# A nanobody against a cyclophilin-like protein from Hexamita inflata

On the cyclophilin-like domain-containing protein of *Hexamita inflata*, the starting nanobody covered a surface built mainly from strands. Aromatic and methionine side chains lay beside an acidic loop, and the footprint extended to a short helix and the N-terminal strand.

Target sequence: MSIHIYSNKNDYLVAELLSVADKTANIQIHNIDQSLEARSVPIEELIPLCSGKDALPKGTKVLAMWFDDQSAMYCINYYEAELVYDYNPGASFSVQLKFGQANKNQIVDVRTVALM

Starting nanobody: QVQLQESGGGLVQAGGSLRLSCAASGRTDSIIVVGWFRKAPGKEREFVAAINLLVDKIYYADSVKGRFAFSRDNAKNTVYLQMNSLKPEDTAVYYCVAQALEDYGDGSVIIKTYWGQGTQVTVSS

The two are predicted to dock like this:
Amino acid sequence: MSIHIYSNKNDYLVAELLSVADKTANIQIHNIDQSLEARSVPIEELIPLCSGKDALPKGTKVLAMWFDDQSAMYCINYYEAELVYDYNPGASFSVQLKFGQANKNQIVDVRTVALM
Amino acid sequence: QVQLQESGGGLVQAGGSLRLSCAASGRTDSIIVVGWFRKAPGKEREFVAAINLLVDKIYYADSVKGRFAFSRDNAKNTVYLQMNSLKPEDTAVYYCVAQALEDYGDGSVIIKTYWGQGTQVTVSS
């Protein structure tokens, strides 16, 4: 089983890849309300999570969970961001991201990030 | 993969103090956020205090700043909430909460949220 990101309308949602047959993926989508939704979609509509094993240059466009200071928790859904510095595999999985027009960067684990 | 057990709740007079504890077990090395929420009857769960371990920063809800103090003991995998100057409006079930990295076989991870069972705090006037 592997984790992918599924783009639906205005949201980027966690999807569990259950099976693949003939370029069709059977997935279980984690909706924002935490309900689970089964769907069959073309596999090319899924965005895989990063393994953390490959270097990523500064400016790489990604999808990542945003940390909400008001609730002190990472949000379940994904948002567009980009790397502020090069990521090189090694002792740390931490990457620094800029989300949209935000004035402050955030730190996340690169393995929770999807490449766009 | 992560289990959370709260303790230290009870009945206390207004103006008094209590210290809550949350002992974590299981894959505790995967925890990246840990803290406290509370639920009073007729209200939604509300954030109280937490630490983001990736940036080593403690957060407090405005309603508890200056009265509650968050701390942790890494050797015991335990976080604490020292609650001082308690008010009747602090009456609630207090939940320990953690967000942890859940690893998948392909090397990717997700953030999963774990909740404790809760401990009752009752502040009498």
């Amino acid at each position: 089983m592997s984790i992918h990101i599924y783009s639906n309308k205005n949201d980027y949602l966690v999807a569990e890849l259950l099976s693949v047959a003939d370029k069709t993926a059977n997935i279980q989508i984690h909706n924002i309300d935490q309900s689970l939704e089964a769907r069959s979609v073309p596999i090319e509509e899924l965005i895989p999570l990063c393994s953390g094993k490959d270097a990523l240059p500064k400016g790489t466009k990604v999808l990542a969970m945003w940390f909400d200071d008001q609730s002190a928790m990472y949000c379940i859904n994904y948002y567009e961001a980009e790397l502020v510095y090069d990521y090189n595999p090694g002792a740390s999985f931490s990457v620094q991201l800029k989300f949209g027009q935000a004035n402050k960067n955030q730190i996340v684990d690169v393995r929770t990030v999807a490449l766009m | 993969q992560v289990q959370l057990q709260e303790s230290g709740g009870g009945l206390v007079q207004a103006g008094g103090s209590l210290r809550l504890s949350c002992a974590a077990s299981g894959r505790t090395d995967s925890i990246i956020v840990v803290g406290w929420f509370r639920k009073a009857p007729g209200k939604e769960r509300e954030f109280v205090a937490a630490i983001n371990l990736l940036v080593d920063k403690i957060y407090y809800a405005d309603s508890v700043k200056g009265r509650f103090a968050f701390s942790r003991d890494n050797a015991k995998n335990t976080v604490y909430l020292q609650m001082n100057s308690l008010k009747p409006e602090d009456t609630a079930v207090y939940y320990c909460v953690a967000q942890a990295l859940e690893d998948y076989g392909d090397g990717s991870v997700i953030i999963k949220t774990y909740w404790g069972q809760g401990t009752q705090v009752t502040v009498s006037s």

All structures and outcomes described here were computed, and none was measured at the bench. Residues are numbered sequentially along each chain, without an antibody numbering scheme. Each mutant was made from the current lead, initially the starting nanobody.

## 1. Tyr59→Phe/Gly107→Arg

Tyr59 in CDR2 lay against the target's Phe67, Asp69 and Ala72, while Gly107 in CDR3 only grazed the surface. The modelled interface was essentially unchanged, and neither mutation was kept. Phe59 retained those partners and Arg107 found no lasting one, suggesting that the tyrosine hydroxyl was dispensable.

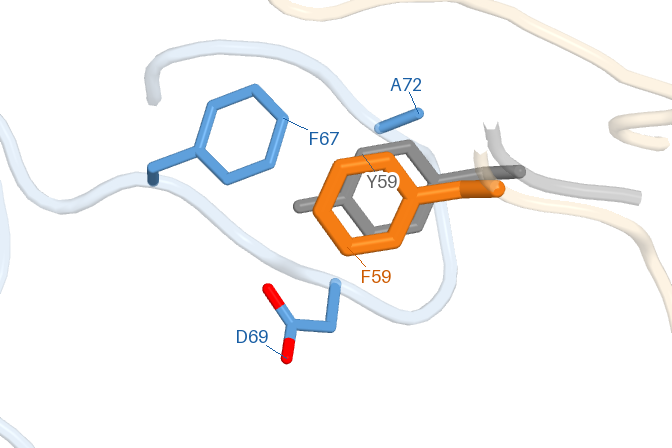
Tyr59→Phe, with the old side chain gray, the new one orange, and target Phe67, Asp69 and Ala72 blue. Only one of the repeated predictions is pictured each time, with dashes for its possible hydrogen bonds; the text follows the consensus of the predictions, so the two can differ.

## 2. Tyr59→Trp/Ser108→His

The ring beside target Phe67 was enlarged, and Ser108 in CDR3, which touched target Leu49, was replaced. The modelled interaction stayed about as strong, so the current lead stood. Trp59 added a hydrogen bond to target Asp69, and His108 one to the Leu49 backbone. These may merely have replaced bonds to water.

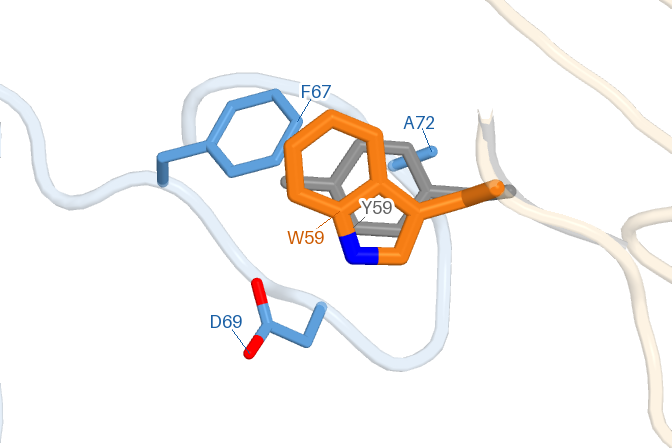
Tyr59→Trp beside target Phe67, Asp69 and Ala72.

## 3. Asn52→Val/Tyr104→Phe

Asn52 in CDR2 touched target Phe67 and hydrogen-bonded to target Tyr74; Tyr104 in CDR3 rested on target Ile3. The modelled interface deteriorated, and the mutant was dropped. Both replacements preserved the packing, but valine could not bond to Tyr74. That loss was a plausible cause, although the missing hydroxyl at 104 may have contributed.

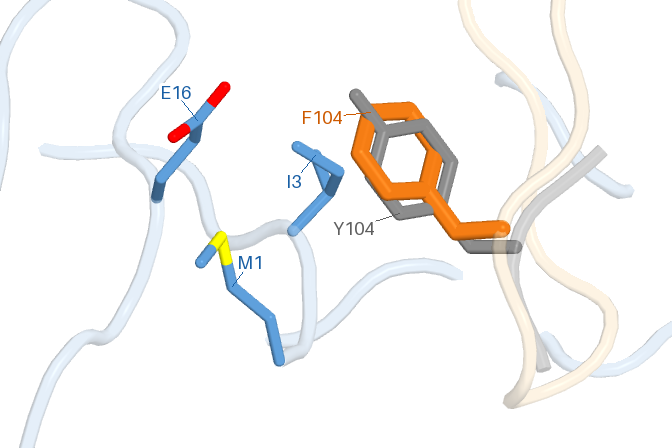
Tyr104→Phe with target Met1, Ile3 and Glu16.

## 4. Val55→Thr/Gly107→Glu

Val55 in CDR2 contacted target Ile107, and the binder's Gly107 brushed target Cys50, Ser51 and Arg111. The modelled interaction got stronger, making this mutant the current lead. Thr55 still met Ile107, now joined by the binder's Leu54, while Glu107 only skimmed target Ser2. Elsewhere in CDR3, Tyr104 reached target Glu16, Ser108 moved from target Leu49 to Ser2, and Val109 lost its backbone bond to target Arg111. The benefit may have come from this rearrangement.

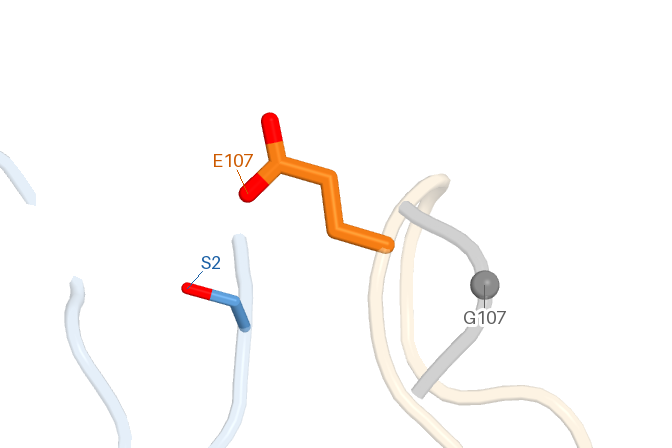
Gly107→Glu near target Ser2, with the old binder superimposed on the new pose.

## 5. Ser108→Gly/Val109→Ala

Ser108 now lay on target Ser2 and Ile3, bonding to the latter's backbone, and Val109 touched target Arg111. Little changed in the strength of the modelled interaction, and the current lead remained. Gly108 and Tyr104 gave up contacts near the target's N-terminus. In apparent compensation, Ala109 formed a backbone bond with Arg111, while the binder's Asp103 and Asp106 made salt bridges to target Arg111 and Lys53, respectively.

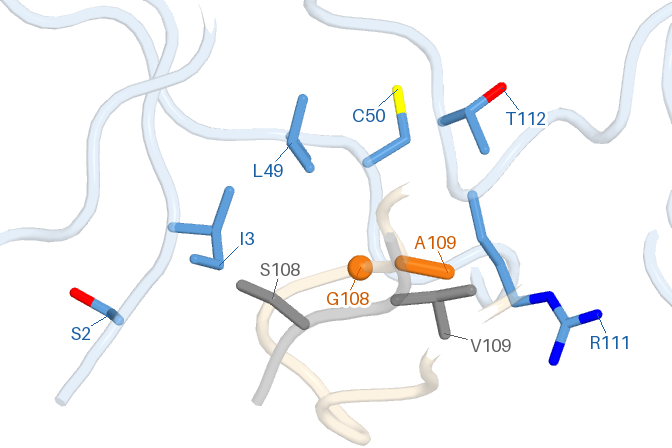
Ser108→Gly/Val109→Ala among target Ser2, Ile3, Leu49 and Arg111.

## 6. Ala50→Ile/Tyr104→Ile

Ala50 in CDR2 scarcely reached target Ala72, whereas Tyr104 covered target Met1, Ser2 and Ile3 and hydrogen-bonded to Glu16. This pair weakened the modelled interaction and was discarded. Ile50 settled against Ala72, but Ile104 held only Ile3. The branched side chain probably could not replace tyrosine's broad face and polar tip.

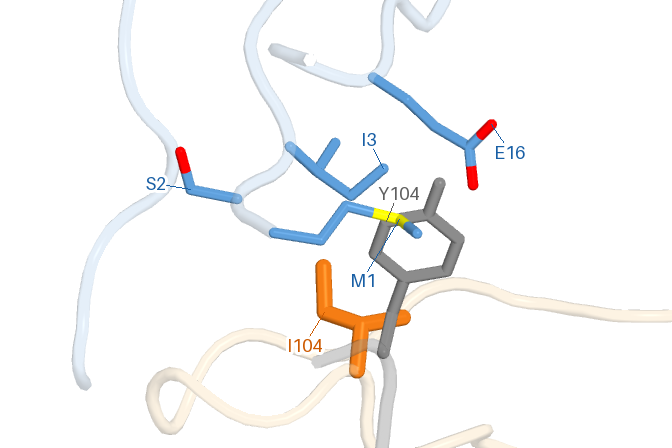
Tyr104→Ile with target Met1, Ser2, Ile3 and Glu16.

## 7. Glu107→Thr/Val109→Asp

Glu107 made a glancing contact with target Ser2, and Val109 leaned on target Arg111. The modelled interface deteriorated, leaving the current lead in place. Thr107 had no stable partner. The new aspartate formed a salt bridge with Arg111 but also approached the target's own Asp109, whose repulsion may have outweighed the attraction.

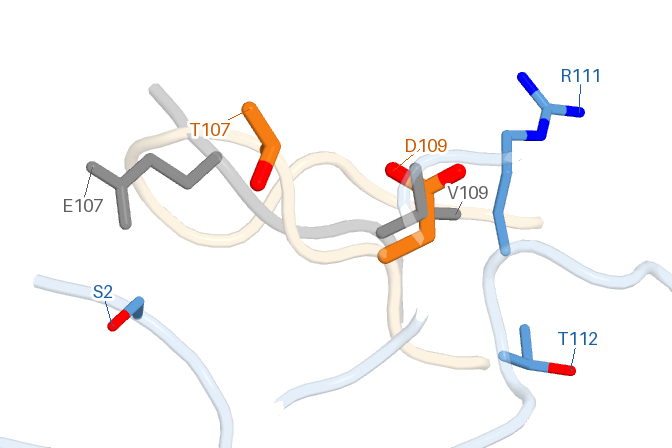
Glu107→Thr/Val109→Asp with target Ser2, Arg111 and Thr112.

## 8. Tyr59→Trp/Leu101→Val

Tyr59 sat on target Phe67, Asp69 and Ala72, and Leu101 in CDR3 on target Asp109. The modelled interface improved, and both mutations were carried forward. Trp59 kept the same partners, while Val101 and the binder's Val109 gained contact with target Thr112. The binder's Lys57 also no longer lay near the like charge of target Lys104. A closer fit against the helix was a possible explanation, though neither mutation was tested alone.

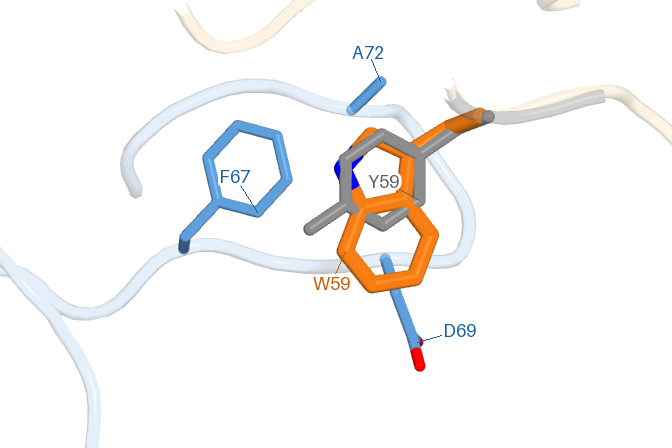
Tyr59→Trp against target Phe67, Asp69 and Ala72.

## 9. Trp59→Tyr/Ile111→Leu

Trp59, on the target's Phe67 patch, reverted to tyrosine, and Ile111 in CDR3, which touched target Met65 and Thr112, became leucine. A stronger modelled interaction made this the current lead. Tyr59 had the same neighbours as tryptophan, and Leu111 retained only Met65. The contacts did not explain the gain.

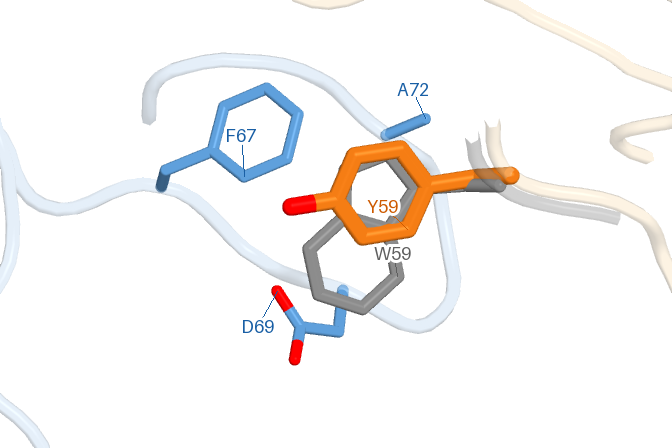
Trp59→Tyr beside target Phe67, Asp69 and Ala72.

## 10. Gln99→Ile/Gly105→Phe

In CDR3, Gln99 lay across target Met73 and Tyr74 and bonded to the Tyr74 backbone; Gly105 brushed target Met1. The modelled interface deteriorated sharply, and the mutant was rejected. Ile99 kept only Met73, Phe105 made no lasting contact, and the binder's Asn52 also lost its bond to Tyr74. Removing both polar links to that residue probably did much of the damage, though replacing glycine may also have strained the loop.

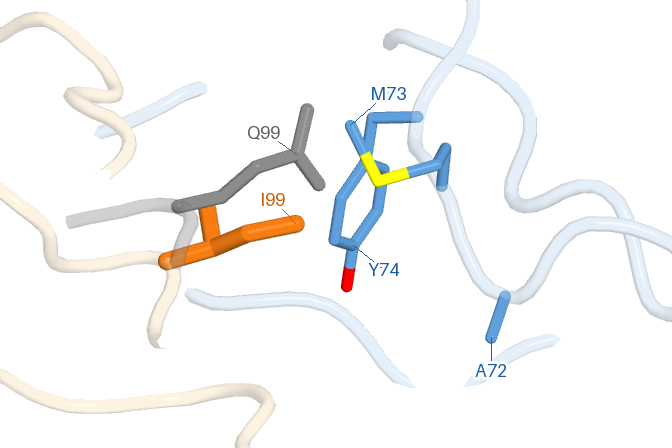
Gln99→Ile with target Ala72, Met73 and Tyr74.

## 11. Leu54→Ser/Ser108→Asn

Leu54 in CDR2 covered target Ile107 and Val108, while the binder's Ser108 engaged target Ser2 and Ile3. The modelled interaction got weaker, so neither change was retained. Asn108 reproduced serine's contacts, but Ser54 hardly reached the target, and its neighbour Thr55 lost Ile107. Reduced hydrophobic packing seemed the likelier cause.

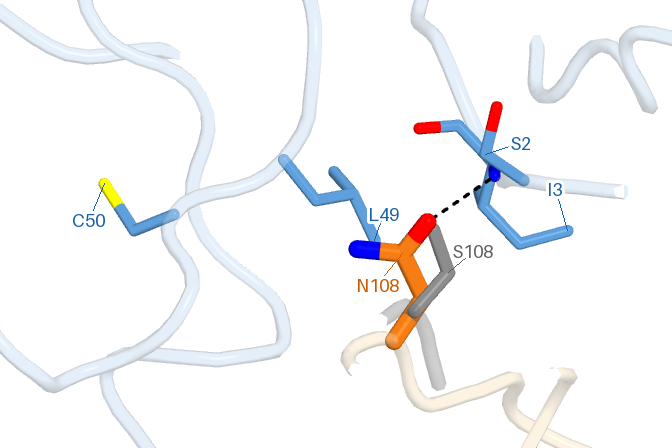
Ser108→Asn with target Ser2, Ile3, Leu49 and Cys50.

## 12. Leu54→Gln/Tyr104→Asn

Amides replaced Leu54, on target Ile107 and Val108, and Tyr104, on the target's N-terminus and Glu16. The result was a much weaker modelled interaction, and the current lead stood. Gln54 hydrogen-bonded to target Tyr74, and Asn104 to the backbone of target Met1, but of their former packing only that on target Ile3 survived. The new bonds apparently could not repay the loss.

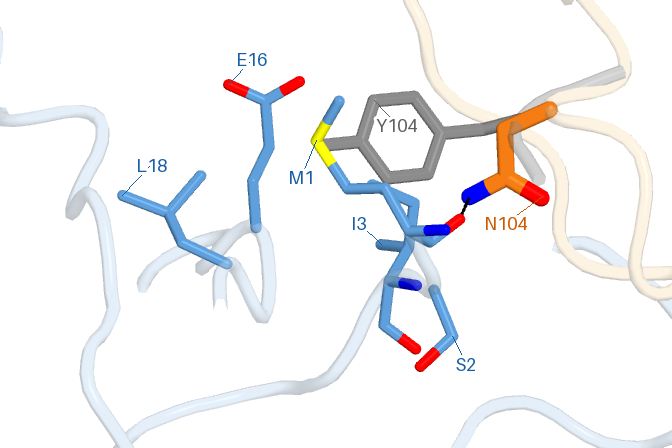
Tyr104→Asn among target Met1, Ser2, Ile3, Glu16 and Leu18.

## 13. Asn52→Asp/Val101→Leu

Asn52 bonded to target Tyr74 and touched Phe67, while Val101 met target Asp109 and Thr112. With these replacements the modelled interface deteriorated, and both were dropped. Leu101 kept its partners, although the binder's Val109 lost Thr112. Asp52, like valine earlier, lacked the Tyr74 bond. Either loss could have mattered.

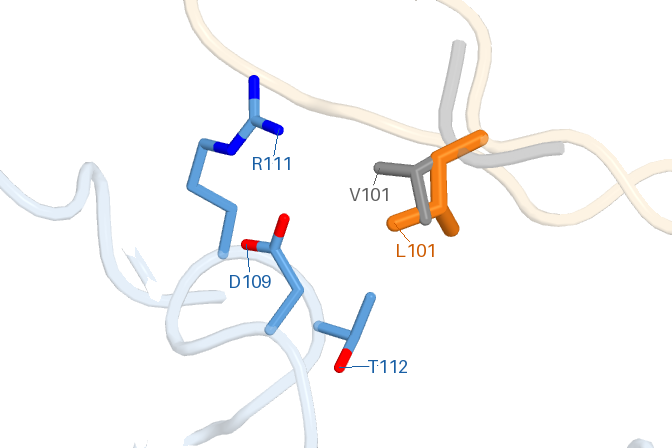
Val101→Leu with target Asp109, Arg111 and Thr112.

## 14. Tyr59→Arg/Ile110→Tyr

Tyr59 spanned target Phe67, Asp69 and Ala72, and Ile110 in CDR3 rested on target Ile3. The modelled interaction weakened, and the mutant was set aside. Arg59 formed a salt bridge with Asp69 but abandoned both nonpolar partners, which every aromatic residue tried there had kept. Tyr110 additionally reached target Val14 and bonded to His30. Losing the ring at 59 may have outweighed these gains.

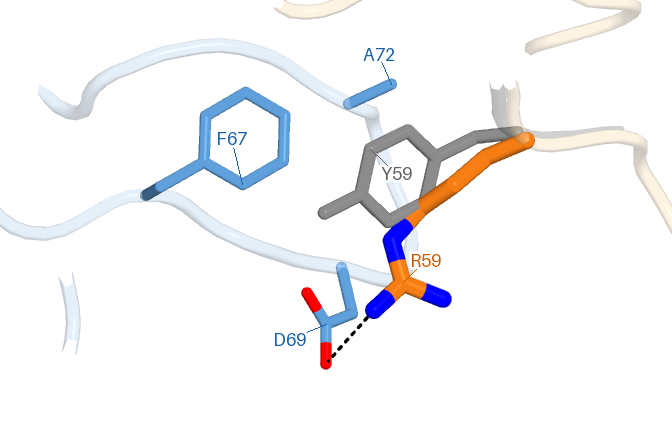
Tyr59→Arg beside target Phe67, Asp69 and Ala72.

## 15. Asp106→Leu/Ser108→Tyr

Asp106 in CDR3 grazed target Met1, and Ser108 bonded to the backbone of target Ile3. The modelled interface deteriorated greatly, and neither mutation was kept. Leu106 found no steady partner, Tyr108 made only glancing contacts, and the binder's Tyr104 came away from target Met1, Ser2 and Ile3. The bulky tyrosine may have displaced the loop, though the loss of aspartate could also have unsettled it.

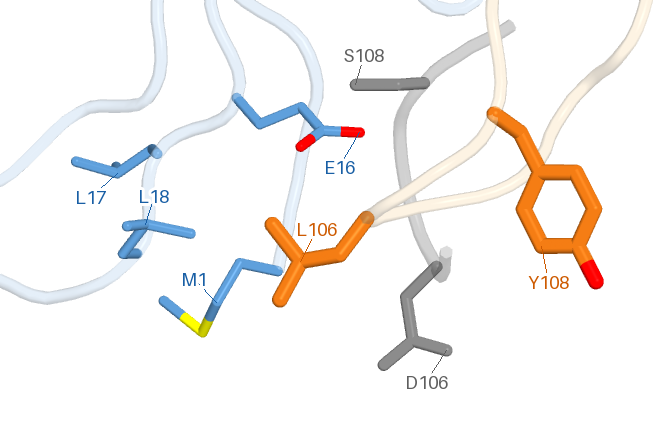
Asp106→Leu/Ser108→Tyr near target Met1, Glu16, Leu17 and Leu18, with the old binder superimposed on the new pose.

## The final design and the target's preferences

Mutant 9 was the best overall, differing from the start by Val55→Thr/Leu101→Val/Gly107→Glu/Ile111→Leu. Its modelled interface was much improved and was predicted with confidence.

Final nanobody: QVQLQESGGGLVQAGGSLRLSCAASGRTDSIIVVGWFRKAPGKEREFVAAINLLTDKIYYADSVKGRFAFSRDNAKNTVYLQMNSLKPEDTAVYYCVAQAVEDYGDESVILKTYWGQGTQVTVSS

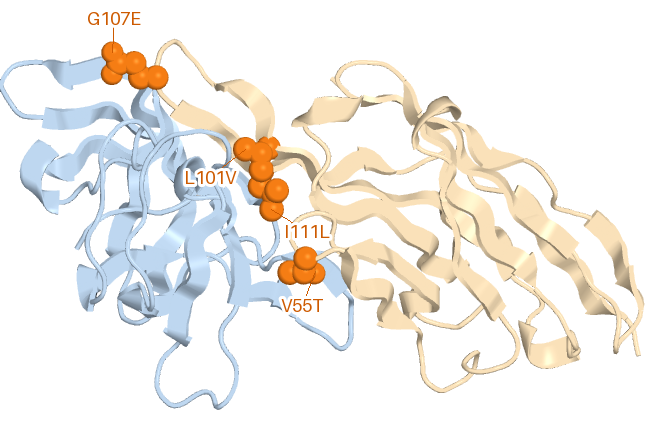
The final complex, with the target pale blue, the binder pale orange and the side chains that differ from the start as orange spheres.

Because mutations came in pairs, preferences at single positions remained inferences. The predictions favored neutral amides at binder positions 52 and 99, both bonding to target Tyr74, surrounded by the unaltered nonpolar contacts of the binder's Ile32, Val33, Phe37 and Phe47. They also favored leucine at 54 against target Ile107 and Val108, an aromatic ring at 59 over target Phe67, and tyrosine at 104 across the target's N-terminus. Valine at 101 and leucine at 111 accompanied gains, while 108 accepted some variety.

The models disfavored polar replacements at 54, an acid at binder position 109 near the target's Asp109, and the combination of leucine at 106 with tyrosine at 108. Above all, they favored preserving broad packing and the bonds to target Tyr74 over trading them for a new hydrogen bond or salt bridge.